# Binder variants against Alistipes purine phosphorylase

The target is purine phosphorylase from Alistipes.

Target sequence: MKNEKIVILSPTEPEIAPFRYGAADGPEIRIAGVGPYRCAVTTMAAVRDCDPQLLILAGIAGAYPGSGLSVGQTVLVASECAADAGSFVAGDFTPKFSGRYDCPWLPAGVPFRAVDSNSVGVAGTPFADRVGVQIENMEGAAFFYACLQCGVPFLELRAVSNRVGDPFPEWDVRGAVTALADSLCELLHFLNTERT

Starting minibinder: MRSSSFSDEAQREHDRAVEQARRGSKHGDGRFDYADAIFIMSWALDLWRDGLIDEDDLEEVFDYIADNSNLDDDELARLRRYMEKWIERYR

Modelled complex:
């Protein structure tokens, strides 16, 4: 806790508002924007402006079938991939980037499952490689890349709002952002307790 | 709500926010509690930040929430302070 500066990024105000409202004296919060461009720019600006000791990206995500995740469940993200960048060759998607960005800062003994994530420009992108991947979002790969380039410790926390493939009326965004707020408080408490 | 000043995009986004608030329904009478109100207002504030609606539109959204909620006077005052702080931060 002493002298550790944590900055929270979230793609949108609706995703973080429950946490912001309930945490009057909490960490600084910045709105990253939806998608990789806004998120990367905002991440770099937060590093420059705040000199944080830890950045946390907090938001919602879609869970792939077979992931074992439930709507309303919150997870940490172990790796990210820009999964929809590539071309079609003979009707098959060929990714431009075959590697994944890893989070080397996952704390030991945390109360959250750590999962692998894809970042996509369209929710439910059917040609993204989902093998061994549990969730998708629109910002995480850009956030990972920016933090790795800057050498800033980082975490990504996501609450599942939907099963990938479900139409928006079936999503539970409100339930997910409530769970995200509770989990973010729990994560911050865990991080503070582990330092004492 | 349906607003004559909203673009089609702003109206769709507002409708999505209201739909999502209602899906978390713990309100036996269909009225918004404070968590619903914050959710709807925060979505509107993002639309305003992106230039899709103006401050008069934000007041219209606030009035809509107030008219369709179980919020008491203290909760309404808190929601207004939330809206005003957000506007001040990004104006």
């Amino acid at each position: 806790m002493k002298n550790e500066k944590i900055v929270i990024l979230s793609p949108t105000e609706p995703e973080i508002a429950p946490f912001r409202y309930g945490a009057a004296d909490g960490p600084e919060i910045r709105i990253a924007g939806v998608g990789p461009y806004r998120c990367a720019v905002t991440t770099m600006a937060a590093v420059r402006d705040c000199d944080p000791q830890l950045l946390i990206l907090a938001g919602i995500a879609g869970a792939y079938p077979g992931s074992g995740l439930s709507v309303g469940q919150t997870v940490l993200v172990a790796s990210e991939c820009a999964a929809d960048a590539g071309s079609f060759v003979a009707g098959d998607f060929t990714p431009k980037f075959s590697g994944r960005y890893d989070c080397p800062w996952l704390p030991a003994g945390v109360p959250f499952r750590a999962v692998d994530s894809n970042s996509v420009g369209v929710a439910g992108t059917p040609f993204a490689d989902r093998v061994g991947v549990q969730i998708e979002n629109m910002e995480g790969a850009a956030f990972f890349y920016a933090c790795l380039q800057c050498g800033v410790p980082f975490l990504e926390l996501r609450a599942v709002s939907n099963r990938v493939g479900d139409p928006f009326p079936e999503w539970d965004v409100r339930g997910a952002v409530t769970a995200l707020a509770d989990s973010l408080c729990e994560l911050l408490h865990f991080l503070n307790t582990e330092r004492t | 709500m349906r607003s004559s000043s909203f673009s089609d995009e702003a109206q769709r986004e507002h409708d999505r926010a209201v739909e999502q608030a209602r899906r978390g329904s713990k309100h036996g009478d269909g009225r918004f509690d404070y968590a619903d109100a914050i959710f709807i207002m925060s979505w509107a504030l993002d639309l305003w930040r992106d230039g899709l609606i103006d401050e008069d539109d934000l007041e219209e959204v606030f009035d809509y929430i107030a008219d369709n909620s179980n919020l008491d006077d203290d909760e309404l005052a808190r929601l207004r302070r939330y809206m005003e702080k957000w506007i001040e931060r990004y104006r």

All structures and binding outcomes here are predictions drawn from modeled target–binder complexes, not measurements.

## Step 1. Positions 16 and 46

The pair p.Arg16Leu + p.Asp46Asn is predicted to be severely damaging, so the starting design remains the baseline. There, binder Arg16 in helix 1 rests against target Phe168, while binder Asp46 in helix 2 lies against target Glu13 and Pro14 and hydrogen-bonds to the Glu13 backbone. The variant cannot be placed reliably on the target, and neither replacement can be blamed individually.

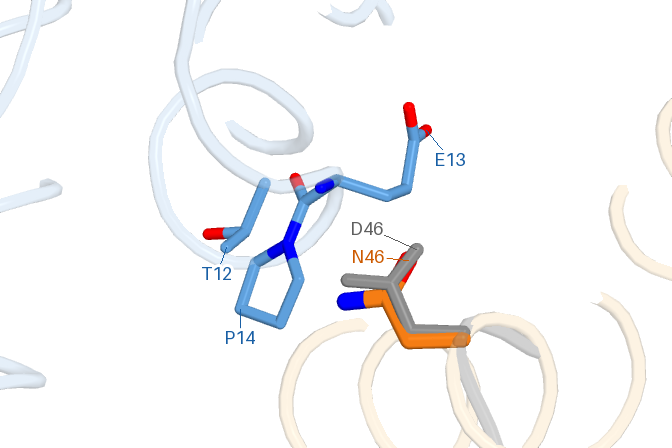
Replacement p.Asp46Asn is laid onto the earlier pose, with the old side chain gray, the new one orange, and target Thr12, Glu13 and Pro14 blue. Throughout, dashed lines are the polar contacts of just the one model drawn; some don't hold up in repeat predictions, and the text doesn't count them.

## Step 2. Position 16

Replacement p.Arg16Tyr is computed to be highly favorable and becomes the baseline. Binder Tyr16 keeps the packing against target Phe168, adds a hydrogen bond to that residue's backbone, and reaches target Val173. An aromatic ring tipped with a hydroxyl probably suits this nonpolar patch and its exposed backbone better than flexible, charged arginine.

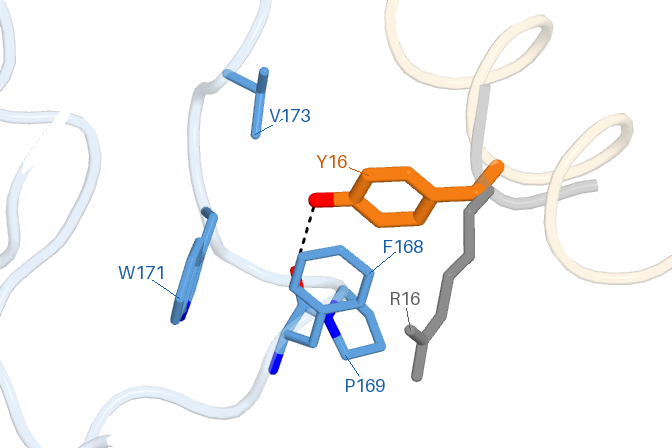
Replacement p.Arg16Tyr is shown with target Phe168, Pro169, Trp171 and Val173.

## Step 3. Position 46

By the score, p.Asp46Gln is superior to the baseline, and it is carried forward. Binder Gln46 retains the hydrogen bond to the target Glu13 backbone and the packing against target Thr12 and Pro14, though it no longer packs against Glu13. Since no contact is added, the benefit may come from removing a negative charge beside the target glutamate, or from the longer side chain's reach.

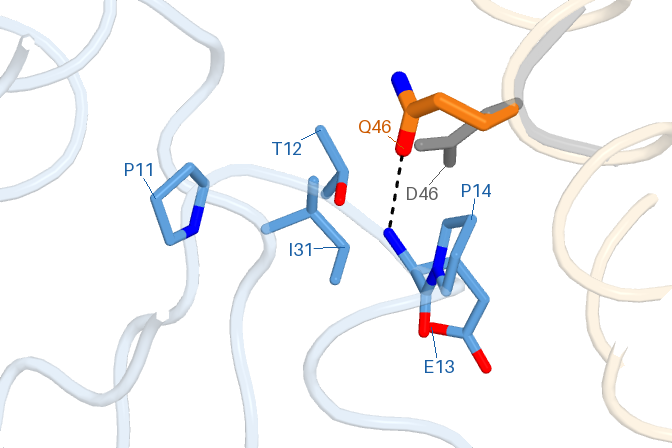
Replacement p.Asp46Gln appears beside target Thr12, Glu13, Pro14 and Ile31.

## Step 4. Positions 16 and 20

Together, p.Tyr16Trp + p.Gln20Trp are computed to be strongly unfavorable and are dropped. Binder Trp16 touches target Phe168 and Pro169 but lacks the tyrosine's hydrogen bond and Val173 contact. One helical turn away, binder Gln20 bonds to the backbone of target Trp171, Val173 and Arg174; Trp20 keeps only the Trp171 bond while lying against Phe168 and Val173. Larger rings apparently fail to compensate for lost backbone bonds, although the two effects cannot be separated.

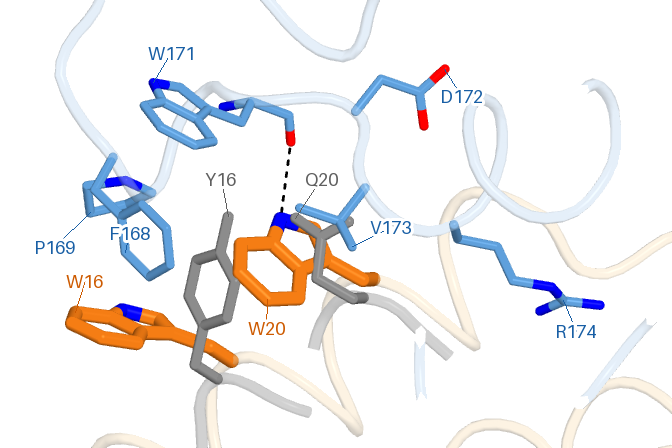
The pair p.Tyr16Trp + p.Gln20Trp is shown with target Phe168, Pro169 and Trp171 through Arg174.

## Step 5. Position 82

Replacement p.Tyr82Arg is far inferior by the score, and the baseline stands. Binder Tyr82 in helix 4 hydrogen-bonds to target Glu13. Arginine could in principle pair with that glutamate but instead settles against target Tyr21. Binder Trp86 gains contact with target Arg20 yet loses its own bond to Glu13, while binder Tyr34 and Ser42 lose contact with target Tyr21 and Pro14, respectively. The cost seems to spread across this side of the interface.

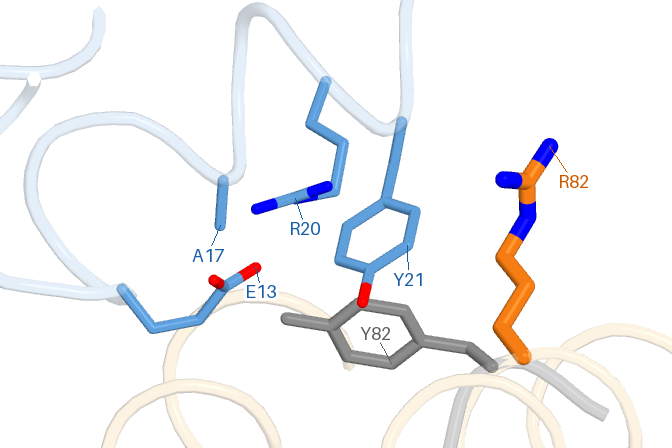
Replacement p.Tyr82Arg is drawn with target Glu13, Ala17, Arg20 and Tyr21.

## Step 6. Position 21

The p.Ala21Phe replacement is predicted to be very damaging and is not kept. Binder Ala21 in helix 1 hydrogen-bonds to target Arg174 through its own backbone. Phenylalanine yields no dependable model of the complex, plausibly because its ring cannot fit where the binder approaches so closely.

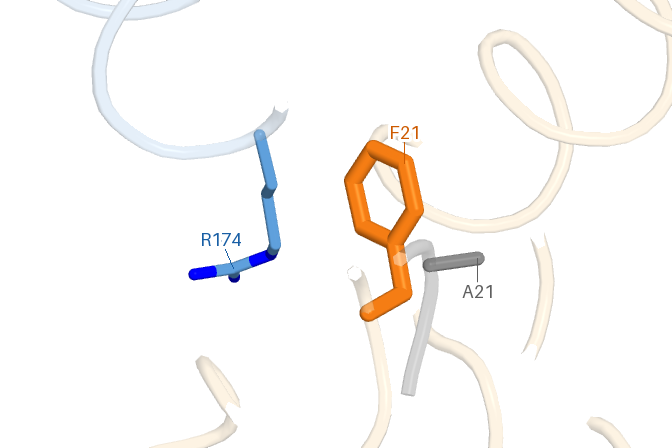
Replacement p.Ala21Phe appears next to target Arg174.

## Step 7. Positions 42 and 86

The combination p.Ser42Ile + p.Trp86Thr is computed to be highly unfavorable, leaving the baseline unchanged. Binder Ser42 normally sits against target Glu13 and Pro14, and binder Trp86 both touches and hydrogen-bonds to Glu13. The variant's position on the target is uncertain. Isoleucine may crowd the serine site, or threonine may be too short to replace the indole ring, but this step isolates neither effect.

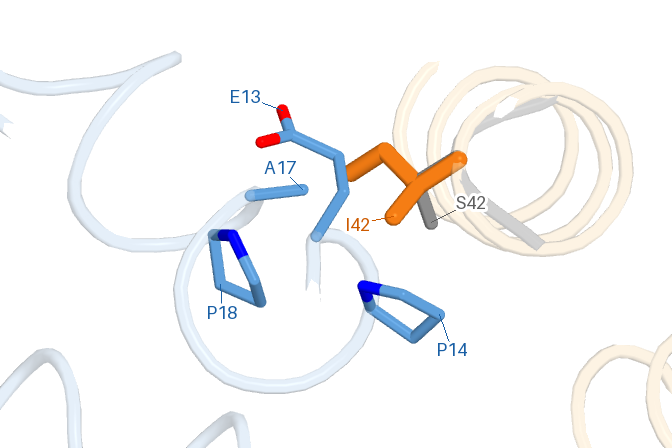
Replacement p.Ser42Ile is overlaid on the earlier pose near target Glu13, Pro14, Ala17 and Pro18.

## Step 8. Positions 78 and 90

The pair p.Arg78Trp + p.Tyr90Glu is predicted to be tolerated, with no clear gain, and is not adopted. Binder Arg78 only grazes target Tyr21, whereas Trp78 packs against it. Binder Tyr90 brushes target Ile31, and Glu90 makes no lasting contact. Meanwhile, binder Arg89 trades one like-charged neighbor, target Arg30, for another, target Arg20. These helix 4 positions look peripheral, though opposing effects could also cancel.

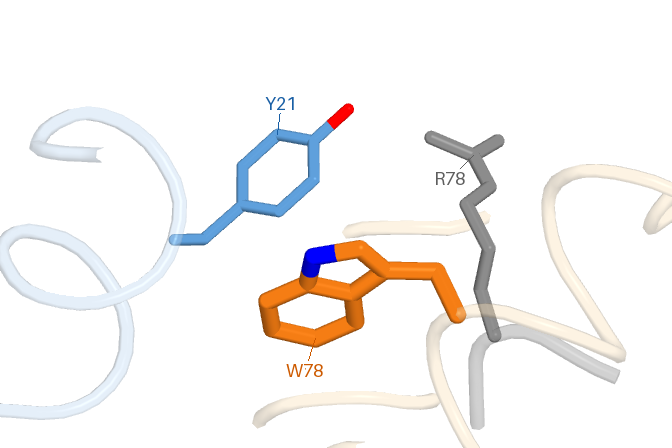
Replacement p.Arg78Trp is shown beside target Tyr21.

## Step 9. Position 82

With p.Tyr82His, the design is inferior by the score, so tyrosine stays. Binder His82 gives up the hydrogen bond to target Glu13 and instead bonds to and leans on target Tyr21, which loses its contact with binder Tyr34. Arginine makes a similar shift, suggesting that engaging Tyr21 from this position is a poor exchange for reaching Glu13.

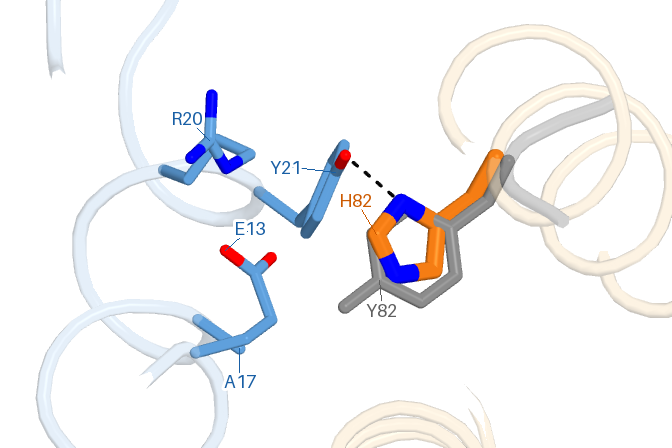
Replacement p.Tyr82His appears with target Glu13, Ala17, Arg20 and Tyr21.

## Step 10. Positions 39 and 42

Combining p.Phe39Ser + p.Ser42Thr is predicted to be severely damaging, and neither is retained. Binder Phe39 in helix 2 covers target Val173, Arg174 and Val177, while binder Ser42 meets target Glu13 and Pro14. No trustworthy binding arrangement emerges for the variant. Losing the phenyl ring's nonpolar surface is a plausible cause, but threonine's extra methyl group may also contribute.

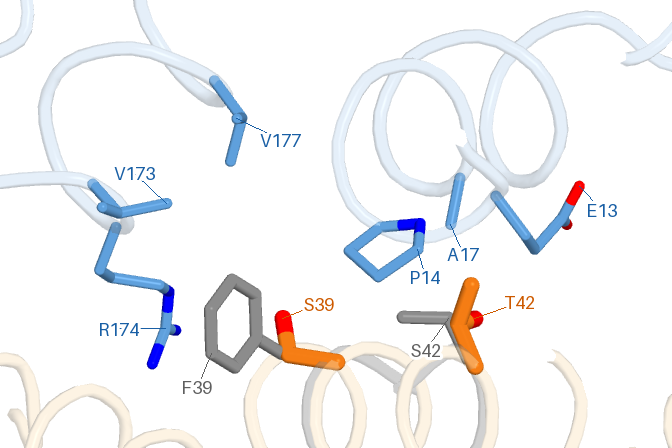
The pair p.Phe39Ser + p.Ser42Thr is laid onto the earlier pose with target Glu13, Pro14, Val173, Arg174 and Val177.

## Step 11. Position 23

Replacement p.Arg23Trp is computed to be strongly unfavorable and is discarded. Binder Arg23 in helix 1 hydrogen-bonds to the backbone of target Pro169 and Trp171. Tryptophan holds no stable contact, and binder Gln20 also stops packing against target Val173. Arginine's long reach and hydrogen-bond donors likely suit these backbone carbonyls in a way the rigid indole cannot.

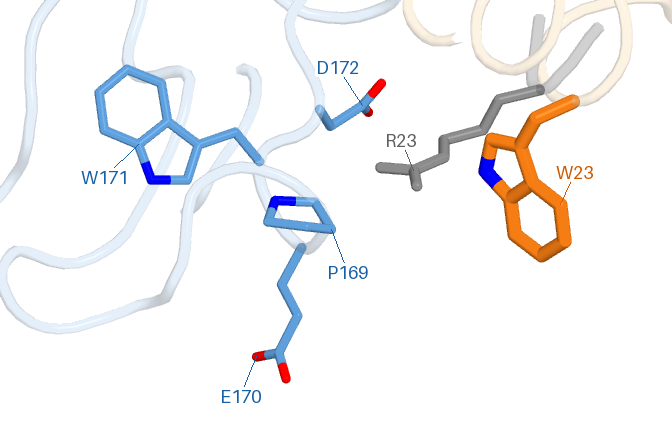
Replacement p.Arg23Trp is drawn with target Pro169 through Asp172.

## Step 12. Position 20

The p.Gln20Asn variant is far inferior by the score and does not displace the baseline. Binder Asn20 touches target Arg174 but loses glutamine's hydrogen bonds to the backbone of target Trp171, Val173 and Arg174. Binder Tyr16 also moves its backbone bond from target Phe168 to Trp171 and picks up contact with target Pro169. The amide is unchanged, so a side chain shorter by one methylene probably leaves it out of reach.

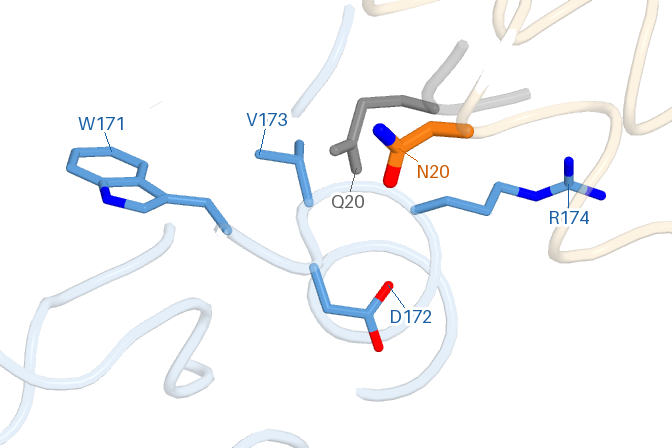
Replacement p.Gln20Asn is shown with target Trp171 through Arg174.

## Step 13. Positions 27 and 86

The pair p.His27Ser + p.Trp86Phe is predicted to be advantageous, and both enter the baseline. Binder position 27 lies in a loop and makes no persistent target contact with either side chain. Binder Phe86 still rests against target Glu13 but lacks tryptophan's hydrogen bond, which therefore appears dispensable. The contacts do not explain the gain, and neither replacement can be credited alone.

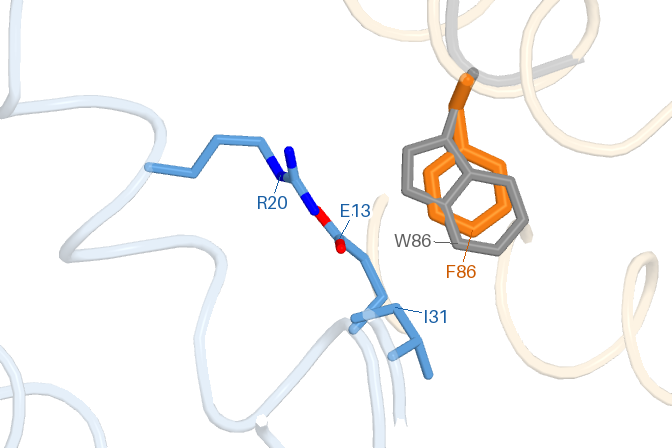
Replacement p.Trp86Phe appears with target Glu13, Arg20 and Ile31.

## Step 14. Position 46

Replacement p.Gln46Ile is computed to be highly unfavorable, so glutamine remains. Binder Ile46 contacts target Glu13 and Pro14 but loses the packing against target Thr12 and cannot hydrogen-bond to the Glu13 backbone. Both aspartate and glutamine make that bond, which suggests that nonpolar contact alone is insufficient here.

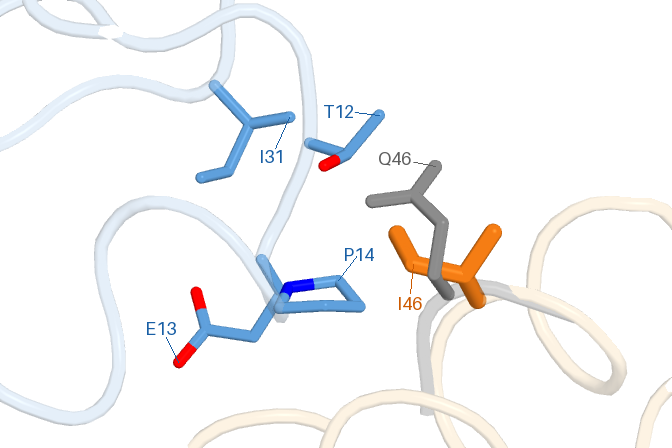
Replacement p.Gln46Ile is drawn beside target Thr12, Glu13, Pro14 and Ile31.

## Step 15. Position 21

By the score, p.Ala21Trp is far inferior, and alanine is kept. The backbone bond from binder position 21 to target Arg174 survives, and binder Tyr90 gains a bond to the target Ile31 backbone. However, binder Phe39 loses contact with target Val173 and Val177. Taken with the phenylalanine result, this suggests that bulk at position 21 disrupts the neighboring nonpolar packing.

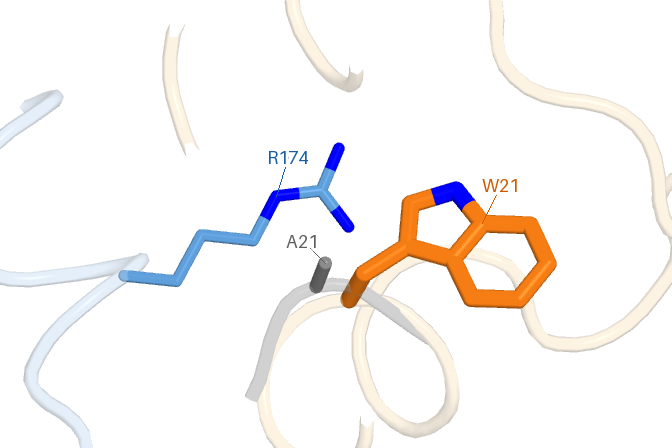
Replacement p.Ala21Trp is shown next to target Arg174.

## Step 16. Position 78

Replacement p.Arg78Lys is computed to be roughly neutral and leaves the baseline in place. Binder Lys78 keeps the positive charge but loses arginine's glancing contact with target Tyr21. That contact apparently contributes little.

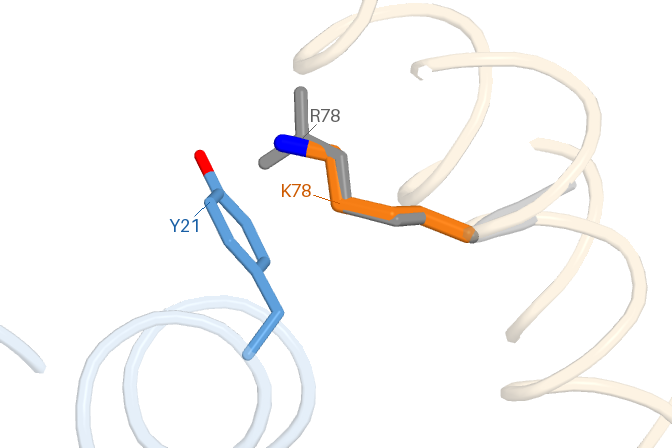
Replacement p.Arg78Lys appears beside target Tyr21.

## Final design and target preferences

The best design carries p.Arg16Tyr + p.His27Ser + p.Asp46Gln + p.Trp86Phe. It is far superior to the start by the score, and its interface is modeled with confidence.

Final sequence: MRSSSFSDEAQREHDYAVEQARRGSKSGDGRFDYADAIFIMSWALQLWRDGLIDEDDLEEVFDYIADNSNLDDDELARLRRYMEKFIERYR

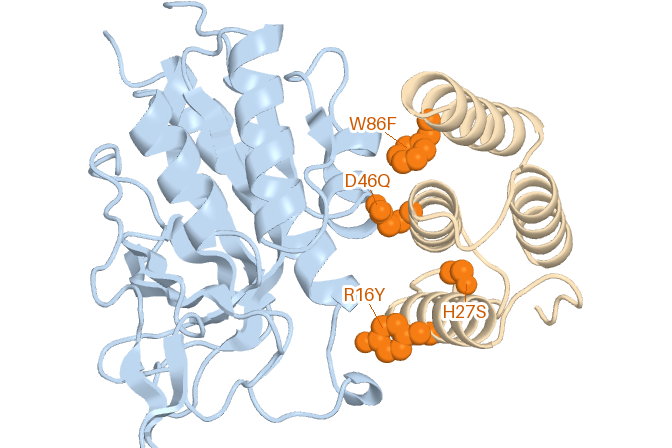
The final complex shows the target in pale blue and the binder in pale orange, with side chains that differ from the start as orange spheres.

The predictions favor a binder that combines hydrogen bonds to exposed target backbone with close nonpolar packing. Along target residues 168–177, this means a hydroxyl-bearing ring at binder position 16, glutamine's long amide at 20, small alanine at 21 and arginine at 23. Binder Phe39 supplies nonpolar cover, although it is tested only in a pair.

Around target Glu13 and Pro14, the predictions favor neutral, hydrogen-bonding glutamine at binder position 46 and tyrosine at 82. Serine at 42 and phenylalanine at 86 also fit, on evidence from paired replacements, while positions 78 and 90 appear more permissive. The changes to avoid in the binder are bulky rings at 21 or 23, a shorter amide at 20, a branched nonpolar residue at 46, and replacements at 82 that abandon target Glu13.